Shaping a minibinder for a plant hydrolase-like protein

The binder covers an exposed strand edge and a neighbouring patch of leucine-rich helices on its target, a haloacid dehalogenase-like hydrolase family protein from Mesangiospermae.

Target sequence: MLGDIVISVETAARQAEERGHSLLDEIRILLVHGLLHLLGFDHEISDEAEAEMEKEEELLLKSLGWKGKGLIQSAYDAEAAGSSPLENIDRKKEGSLRFYRPKFGYIFCDMDGTLLNSKSQISSATAEALREATSRGVKVVIATGKTRSAAITVLKSVGLAGKDGIVSEVSPGVFVQGLLVYGRQGREISRTNLDPVVCREACLYSLEHKVPLAAFSEDRILTLFHHPLVDSLHTIYNEPKAEIIPSVEQLLTGTDIQKVIFFDTVEGVSSTLRPYWTEAIGDNASVVQAQPDILEIVPPGTSKGSGVKILLDHLGVSPKEIMAIGDGENDVEMLELASLGVALSNGSEKAKAVADVIGASNDDNGAADAIYRYAF

Starting binder, 71 residues: MDKIKLLQVLDSIVEANLGDELRISLVRDDDGRLIFVVFPRDGRRVNDYVVYVETAEGVFEEVLILPPGFR

Backbone model:
């Protein structure tokens, strides 16, 4: 995504006459200057940045056969003669040349608690903000604990899924807490599986203690027995319907499991599941929580942030080109990585502590407000 | 990106589309292709824009309608 260049031909004609060269030469000078700004050059940042941009200006103008000065050199020579400083180059730019470059080329958004309100819905205001970002050439990328199919289902409800939306089977994205990363054309560029021993122990624990479990295998949800809490993944969070496979061996055979989750009461998780599994898994997995009544067991050393970094490397995009919006403890690394991290007010204290900005809540269109305030 | 090739394309687009105001949008589509959308303001007919799509490195083809994914 690059941006817009706007040249007033009437104003350029007057400037060209004042400078004693053709209108077409003036337009070429302005076009070179505008193009360099769209490519990320900015002569106002420092003396080194000015020198770099001036050198590029001269090279590009020479390639068109122009033997005169570019905008930066002309402003410098005017300053040395006691005339106005670099302000003249900016006024000339504002008079005959305008350009627009979005502040960030990419916005990485969490879904639950960020794009989704407390009813797991995307408000019309949030949908419109996402459309506005897309219309300006900003790439919106989903980074979520959800499966890709769940993200598509949710965004389809507001017309933001598919080829012209922000998520599809052919779009980049970070799914299943960073354990599945899809790059250009929706190609899988990273997959991280949970240790099969940990998967087996989790399944056996679920059967022995009657604690409902869901195992995530790409866009499939597997479970050992029916439970209303497992059903809630589908009915509330738009995950695929869980497949009941009552045999631990059959569930695990030929199946890559990225993560498992346990459901319990908030107290059951905090007093029993989290202490037990933190000890039992050692360094073979990690325990995380996006919800107080759900315990997640994931491969060690993975996060949405590590998934985002993998995706940025694949895309050739610097972290300085991205904005991130999130709310949860699992968004901390993503918020720290981004040039601008926005934590919504409904989020965890850990997310807020690392964010550059605290926005409104997910129920008050916090993601939409953040996009309008900071992305453009 | 080859800045010289990009500039040469922009220069030819300017010569072909000069009007009262020259507006050029530079966009990269989901396949990584570079697209120029030119909005001449000289009172041209319906479709007040011309679209150039990169088909090979440094090679652009004019198309009559906006490609999918451009807004």
């Amino acid at each position: 995504m690059l941006g817009d260049i706007v040249i007033s031909v009437e104003t350029a004609a007057r400037q060209a006459e004042e400078r004693g060269h053709s209108l077409l030469d003036e337009i070429r000078i302005l076009l070179v200057h505008g193009l360099l700004h769209l490519l990320g050059f900015d002569h106002e940042i420092s003396d080194e940045a000015e020198a770099e941009m001036e050198k590029e200006e001269e090279l590009l103008l020479k390639s068109l056969g122009w033997k005169g000065k570019g905008l930066i050199q002309s402003a410098y020579d005017a300053e040395a003669a006691g005339s106005s400083p670099l302000e003249n180059i900016d006024r000339k730019k504002e008079g005959s040349l305008r350009f627009y470059r979005p502040k960030f080329g990419y916005i990485f958004c969490d879904m639950d608690g960020t794009l989704l309100n407390s009813k797991s819905q995307i408000s019309s205001a949030t949908a419109e903000a996402l459309r506005e970002a897309t219309s300006r050439g900003v790439k919106v990328v989903i980074a979520t604990g959800k499966t890709r199919s769940a993200a598509i289902t949710v965004l389809k409800s507001v017309g933001l899924a598919g080829k012209d939306g922000i998520v599809s089977e052919v779009s980049p994205g970070v799914f299943v807490q960073g354990l599945l990363v899809y790059g250009r054309q929706g190609r899988e560029i990273s997959r991280t599986n949970l240790d099969p021993v940990v998967c087996r122990e989790a399944c056996l624990y679920s059967l022995e203690h009657k604690v409902p479990l869901a195992a995530f295998s790409e866009d499939r949800i597997l479970t050992l027995f029916h439970h209303p809490l497992v059903d809630s993944l589908h009915t509330i969070y738009n995950e695929p319907k869980a497949e009941i496979i009552p045999s631990v061996e059959q569930l695990l055979t030929g199946t890559d499991i990225q993560k498992v989750i346990f459901f319990d009461t908030v107290e059951g998780v905090s007093s029993t599941l989290r202490p037990y599994w933190t000890e039992a898994i050692g360094d073979n997995a990690s325990v995380v929580q996006a919800q107080p009544d759900i315990l997640e067991i994931v491969p060690p050393g993975t996060s949405k942030g590590s998934g985002v970094k993998i995706l940025l490397d694949h895309l050739g995009v610097s972290p300085k080109e991205i904005m991130a919006i999130g709310d949860g403890e699992n968004d901390v690394e993503m918020l720290e990585l981004a040039s601008l991290g926005v934590a919504l007010s409904n989020g965890s204290e850990k997310a807020k502590a690392v964010a550059d900005v605290i926005g409104a809540s997910n129920d008050d269109n916090g993601a939409a407000d953040a996009i309008y305030r900071y992305a453009f | 990106m080859d800045k010289i090739k990009l500039l040469q394309v922009l220069d030819s687009i300017v010569e072909a589309n000069l009007g009262d105001e020259l507006r050029i949008s530079l966009v990269r589509d989901d396949d990584g292709r570079l697209i120029f959308v030119v909005f001449p303001r000289d009172g041209r007919r319906v479709n007040d824009y011309v679209v150039y799509v990169e088909t090979a490195e440094g090679v652009f083809e004019e198309v009559l309608i906006l490609p999918p994914g451009f807004r």

The binder's first strand pairs with that edge, while its first helix lies across the leucines. Each step mutates the reference, meaning the best binder so far. All structures and outcomes here come from computation, not measurement.

What comes of alanine in place of Val27 and aspartate in place of Val59? The pair is predicted to improve binding and enters the reference. On the first strand, Ala27 rests against target Met1, where valine had no steady partner, so the smaller side chain may fit more easily. Position 59 stays off the interface, though neither mutation is tested alone.

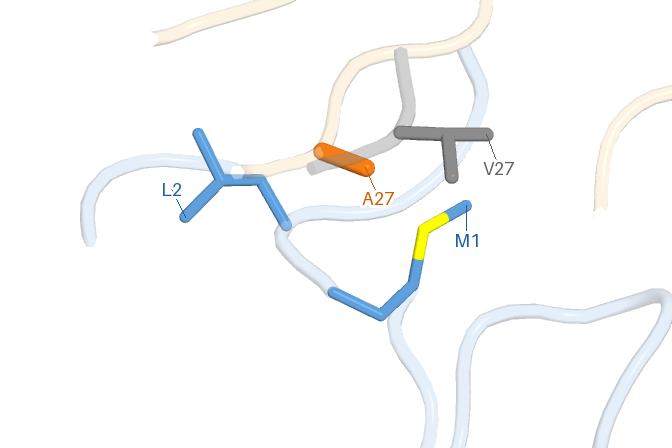
Alanine in place of Val27 near target Met1 and Leu2, with the old side chain gray, the new one orange and the target blue. In every panel, a dashed line is a polar contact in that particular model; only those that persist from model to model count as bonds in the text.

How does the first strand take proline in place of Leu22, glycine in place of Ser25 and phenylalanine in place of Leu26? The complex is predicted to be greatly destabilized, so the reference stands. Proline has no amide hydrogen, and the backbone pairing with target Ile7 disappears. Glycine gives up serine's hydrogen bond to target Asp4. Phe26 keeps leucine's contacts and adds target Ile5, but the binder shifts, plausibly because its strand pairing is weakened.

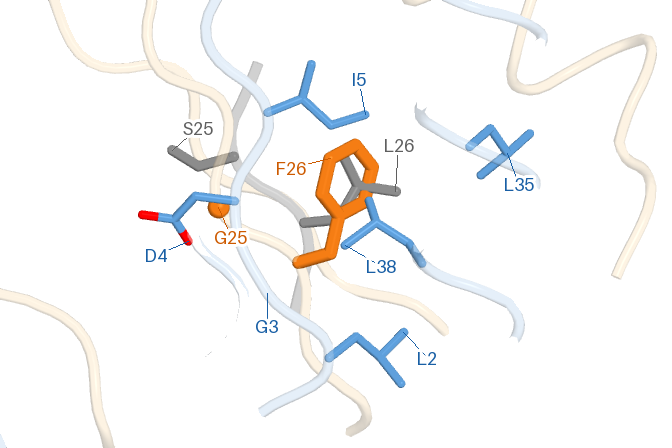
Phenylalanine in place of Leu26 and glycine in place of Ser25, with target Leu2, Asp4, Ile5 and Leu38.

What about arginine in place of Gln8, glutamate in place of Val46 and leucine in place of Val63? This step is predicted to stabilize the complex, and all three carry forward. Helix position 8 leans on target Leu64 before and after, and neither loop position holds a steady contact. The contacts do not explain the gain.

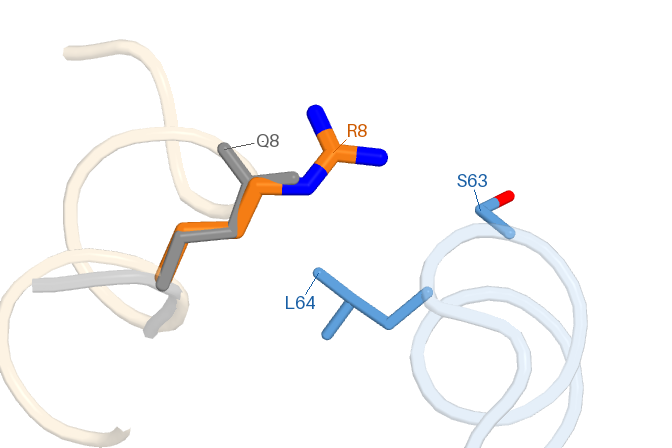
Arginine in place of Gln8, beside target Ser63 and Leu64.

How does the helix respond to alanine in place of Leu7, leucine in place of Asp11 and valine in place of Glu15? The set is predicted to impair binding and is dropped. Leu7 nestles among target Leu31, Val32, Leu35, Leu60, Leu64 and Trp66, whereas alanine reaches only Leu64. Both acids also surrender salt bridges to target Arg28. New nonpolar contacts from Leu11 apparently cannot compensate.

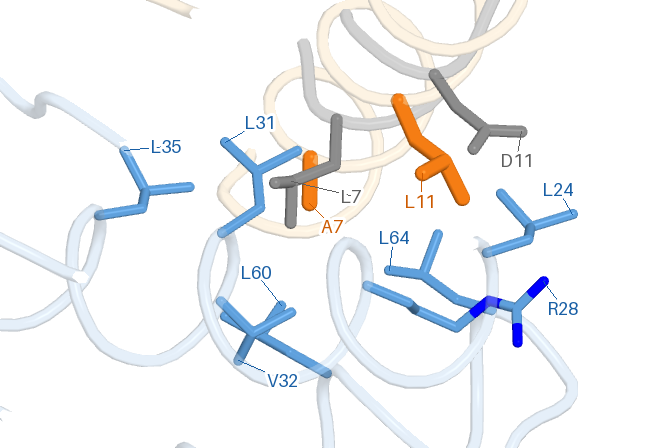
Alanine in place of Leu7 and leucine in place of Asp11, with target Arg28, Leu31, Leu35 and Leu64.

What follows from tyrosine in place of Leu22, valine in place of Leu26 and leucine in place of Asp31? Predicted binding is impaired, and the reference stays. Tyr22 preserves the backbone pairing, but its side chain moves from target Ile7 to Val9. Val26 loses both packing and a backbone hydrogen bond with target Leu2. In the loop, leucine touches target Gln185 but cannot replace aspartate's hydrogen bond.

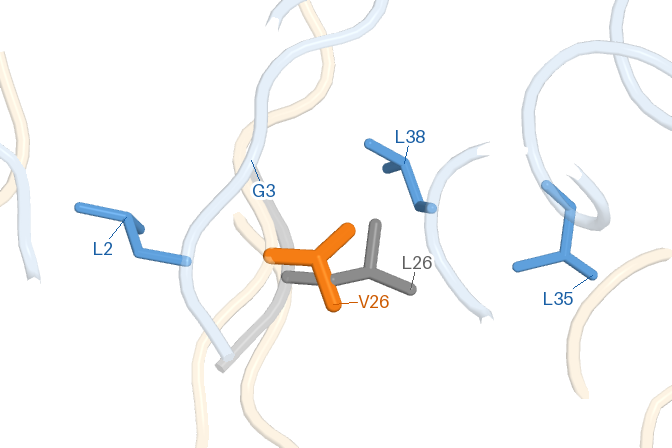
Valine in place of Leu26, among target Leu2, Gly3, Leu35 and Leu38.

What do threonine in place of Met1 and aspartate in place of Glu21 do? They are predicted to destabilize the complex and are left behind. The binder's first residue lets go of target Leu39, and strand position 21 trades contact with target Val6 for a hydrogen bond to the Val9 backbone. Shortening both side chains may cost more packing than that bond repays.

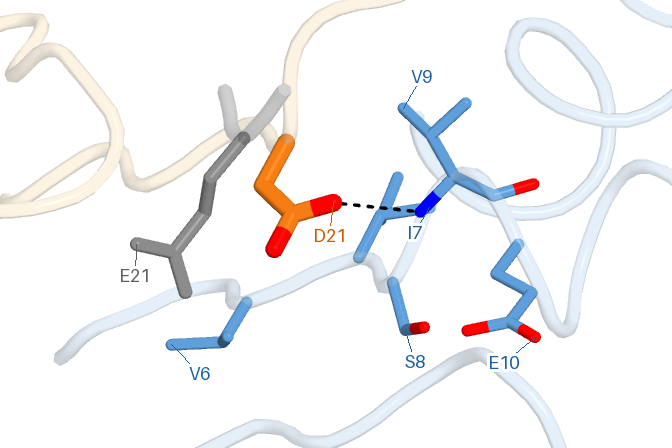
Aspartate in place of Glu21, alongside target Val6 through Glu10.

How do lysine in place of Arg8, glutamine in place of Asp31 and threonine in place of Gly32 fare? They are predicted to impair binding, so none is kept. Lys8 only grazes target Leu64. Positions 31 and 32 gain hydrogen bonds to target Arg184 while the one to Gln185 goes. Binder Lys3, Ile4 and Leu7 each lose a leucine contact, which may outweigh the gains.

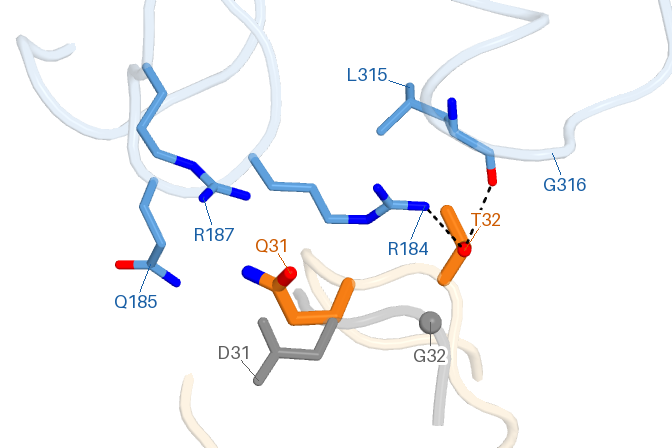
Glutamine in place of Asp31 and threonine in place of Gly32, near target Arg184, Gln185 and Leu315.

What happens with tyrosine in place of Glu21 and isoleucine in place of Leu26? A large destabilization is predicted, leaving the reference unchanged. The binder shifts, and Tyr21 merely skims the strand where glutamate lay against target Val6. Ile26 loses target Leu38 and, like valine, the backbone bond to target Leu2. Branching next to the backbone may suit this site poorly, although tyrosine could share the blame.

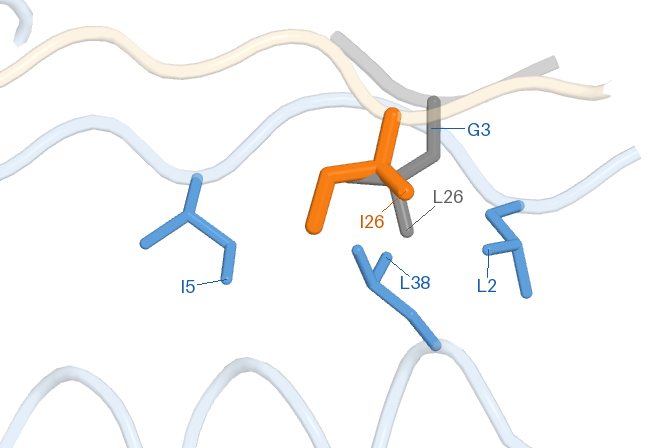
Isoleucine in place of Leu26 near target Leu2, Gly3 and Leu38, with the old binder laid onto the new pose.

What of alanine in place of Val37, phenylalanine in place of Val50 and glutamate in place of Gly69? Binding is predicted to improve, making this the new reference. Positions 37 and 50, on the second and third strands, have no steady target contact in either form, and loop residue Glu69 just brushes target Met1. The contacts offer no clear cause.

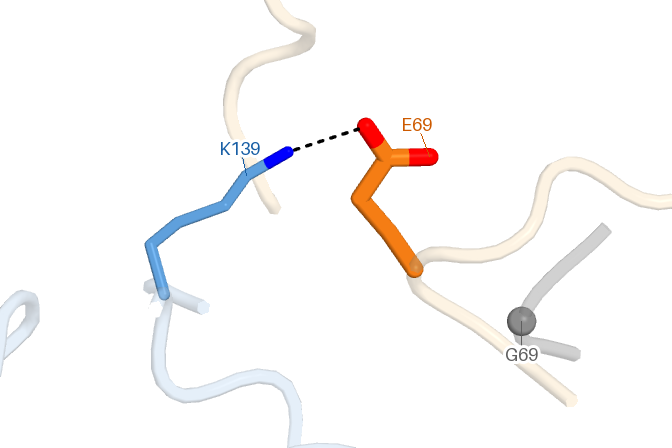
Glutamate in place of Gly69, shown with target Lys139.

Where do tryptophan in place of Arg8, tryptophan in place of Ser25 and threonine in place of Asp31 lead? The trio is predicted to impair binding and is set aside. Trp8 exchanges contact with target Leu64 for a hydrogen bond to the Ser63 backbone. Trp25 covers target Met1 and Asp4, but the hydrogen bonds from position 25 to target Asp4 and from 31 to target Gln185 vanish. Added bulk seems a poor substitute.

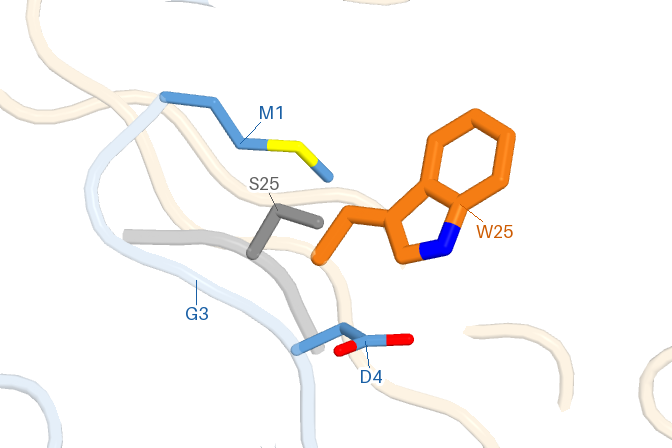
Tryptophan in place of Ser25, with target Met1, Gly3 and Asp4.

What is the effect of phenylalanine in place of Leu10 and aspartate in place of Glu15? Predicted binding is essentially unchanged, and the reference holds. Either side chain at helix position 10 meets target Leu31, while the shorter Asp15 scarcely reaches target Leu24. Both may be tolerated, or their effects may cancel.

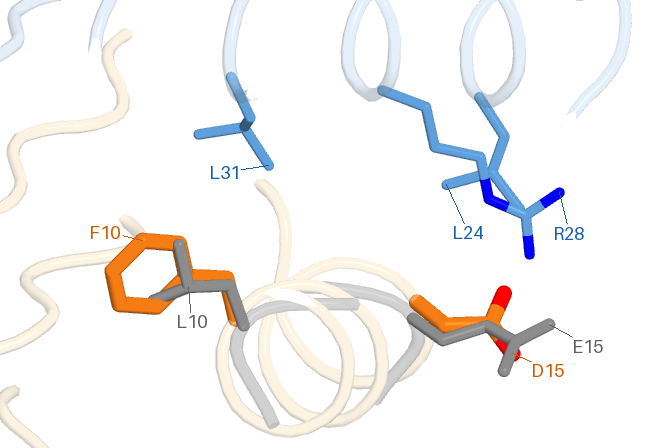
Phenylalanine in place of Leu10 and aspartate in place of Glu15, with target Leu24, Arg28 and Leu31.

How about glutamate in place of Asp11, valine in place of Leu26 and threonine in place of Asp30? This step is predicted to destabilize the complex and is not adopted. Glu11 retains the salt bridge to target Arg28 and adds a hydrogen bond to Trp66. Likelier costs are Val26, again parted from target Leu2, and neutral Thr30, which forfeits the loop's salt bridge to target Lys139.

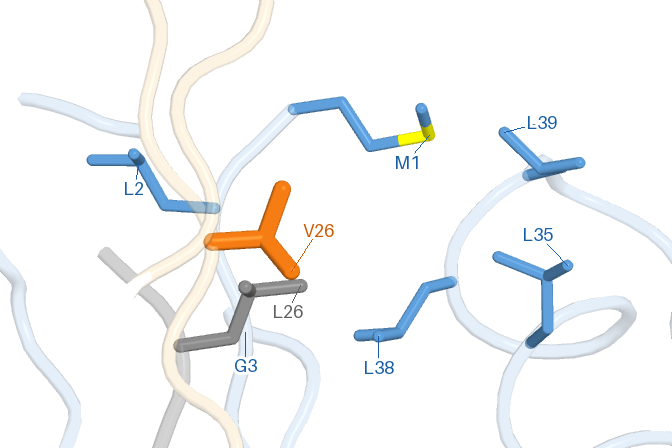
Valine in place of Leu26, near target Leu2, Gly3 and Leu38.

What do glutamine in place of Arg8 and valine in place of Glu15 bring? They are predicted to impair binding, and both are discarded. The restored Gln8 has no steady hold on target Leu64, while Val15 still meets target Leu24. The binder shifts and its Lys3 and Ile4 lose leucine contacts, suggesting a less well seated helix.

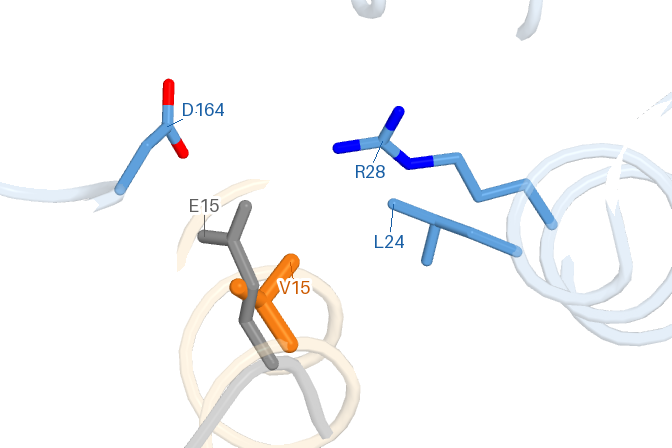
Valine in place of Glu15 near target Leu24 and Arg28, with the old binder laid onto the new pose.

How do the loops take threonine in place of Leu18, lysine in place of Pro40 and histidine in place of Phe70? The modelled complex is destabilized, so the reference remains. Thr18 still touches target Val9 and Ile27, though its smaller nonpolar surface may serve less well, and binder Leu22 loses its packing against target Ile7. Positions 40 and 70 have little or no target contact either way.

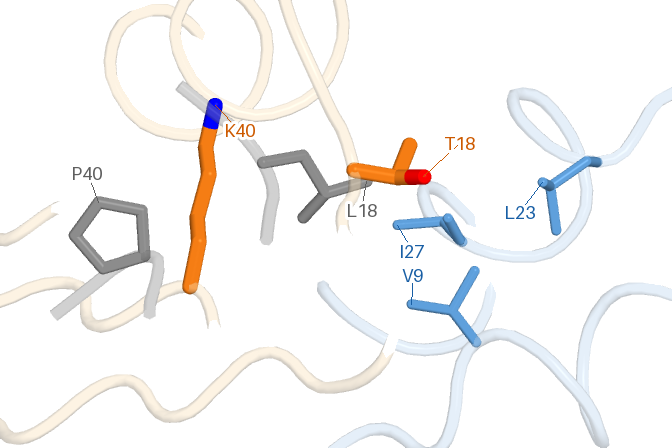
Threonine in place of Leu18 and lysine in place of Pro40, with target Val9, Leu23 and Ile27.

What results from tyrosine in place of Arg8, lysine in place of Leu18 and threonine in place of Ile24? Binding is predicted to be severely impaired, and the set is dropped. Charged Lys18 abandons target Val9 and Ile27, again suggesting a nonpolar preference there, and Tyr8 hardly meets target Leu64. Thr24 keeps the backbone bond to target Ile5.

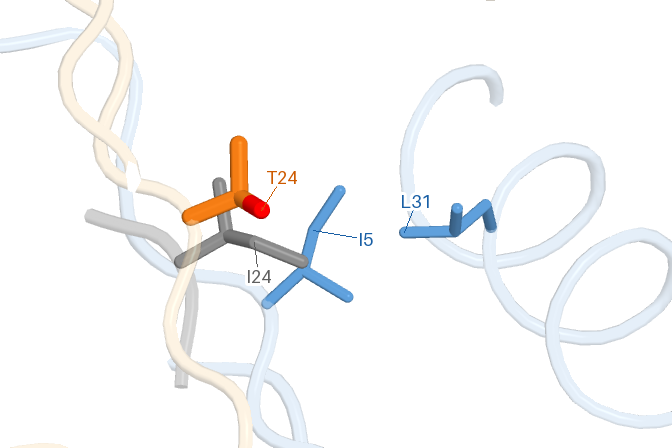
Threonine in place of Ile24, with target Ile5 and Leu31.

What happens with glutamate in place of Asp20, valine in place of Ala27 and glycine in place of Glu69? Together they are predicted to destabilize the complex and are not retained. Loop position 20 loses its backbone hydrogen bond to target Val9, perhaps fraying the strand pairing. The other mutations restore starting residues, and both give up contact with target Met1.

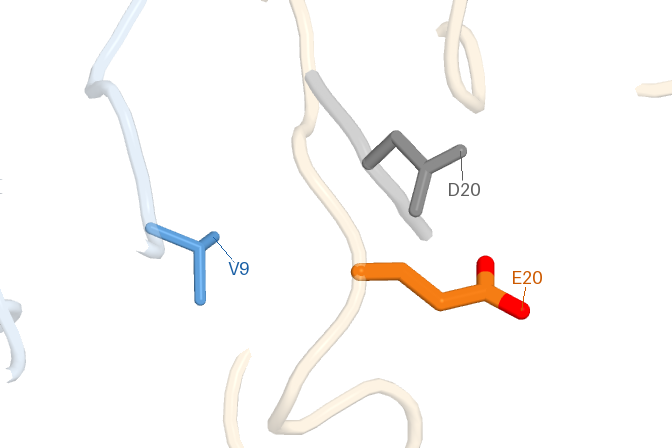
Glutamate in place of Asp20, beside target Val9.

The best design overall is the reference from the ninth step, predicted to bind far better than the start. It carries Arg8, Ala27, Ala37, Glu46, Phe50, Asp59, Leu63 and Glu69.

Final binder: MDKIKLLRVLDSIVEANLGDELRISLARDDDGRLIFAVFPRDGRRENDYFVYVETAEGDFEELLILPPEFR

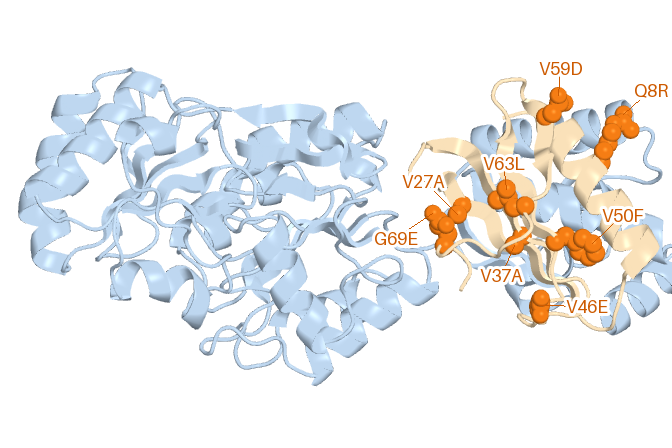
The whole final complex, with the target pale blue, the binder pale orange and side chains that differ from the start as orange spheres.

Because mutations come in groups, preferences at single positions are inferences. The predictions favor a binder whose backbone at positions 20, 22, 24 and 26 pairs with the target's strand edge, with hydrogen-bonding serine at 25, leucine at 26 and a small alanine at 27. Along the helix they favor Leu7 in the leucine patch, arginine at 8, a large nonpolar residue at 10, and Lys3 and an acid at 11 opposite target Glu56 and Arg28, respectively. In the loops, they favor nonpolar Leu18 and aspartates at 30 and 31 facing target Lys139 and Gln185. They argue against proline in the pairing strand, valine or isoleucine at 26, a small residue at 7, valine at 15 and polar side chains at 18.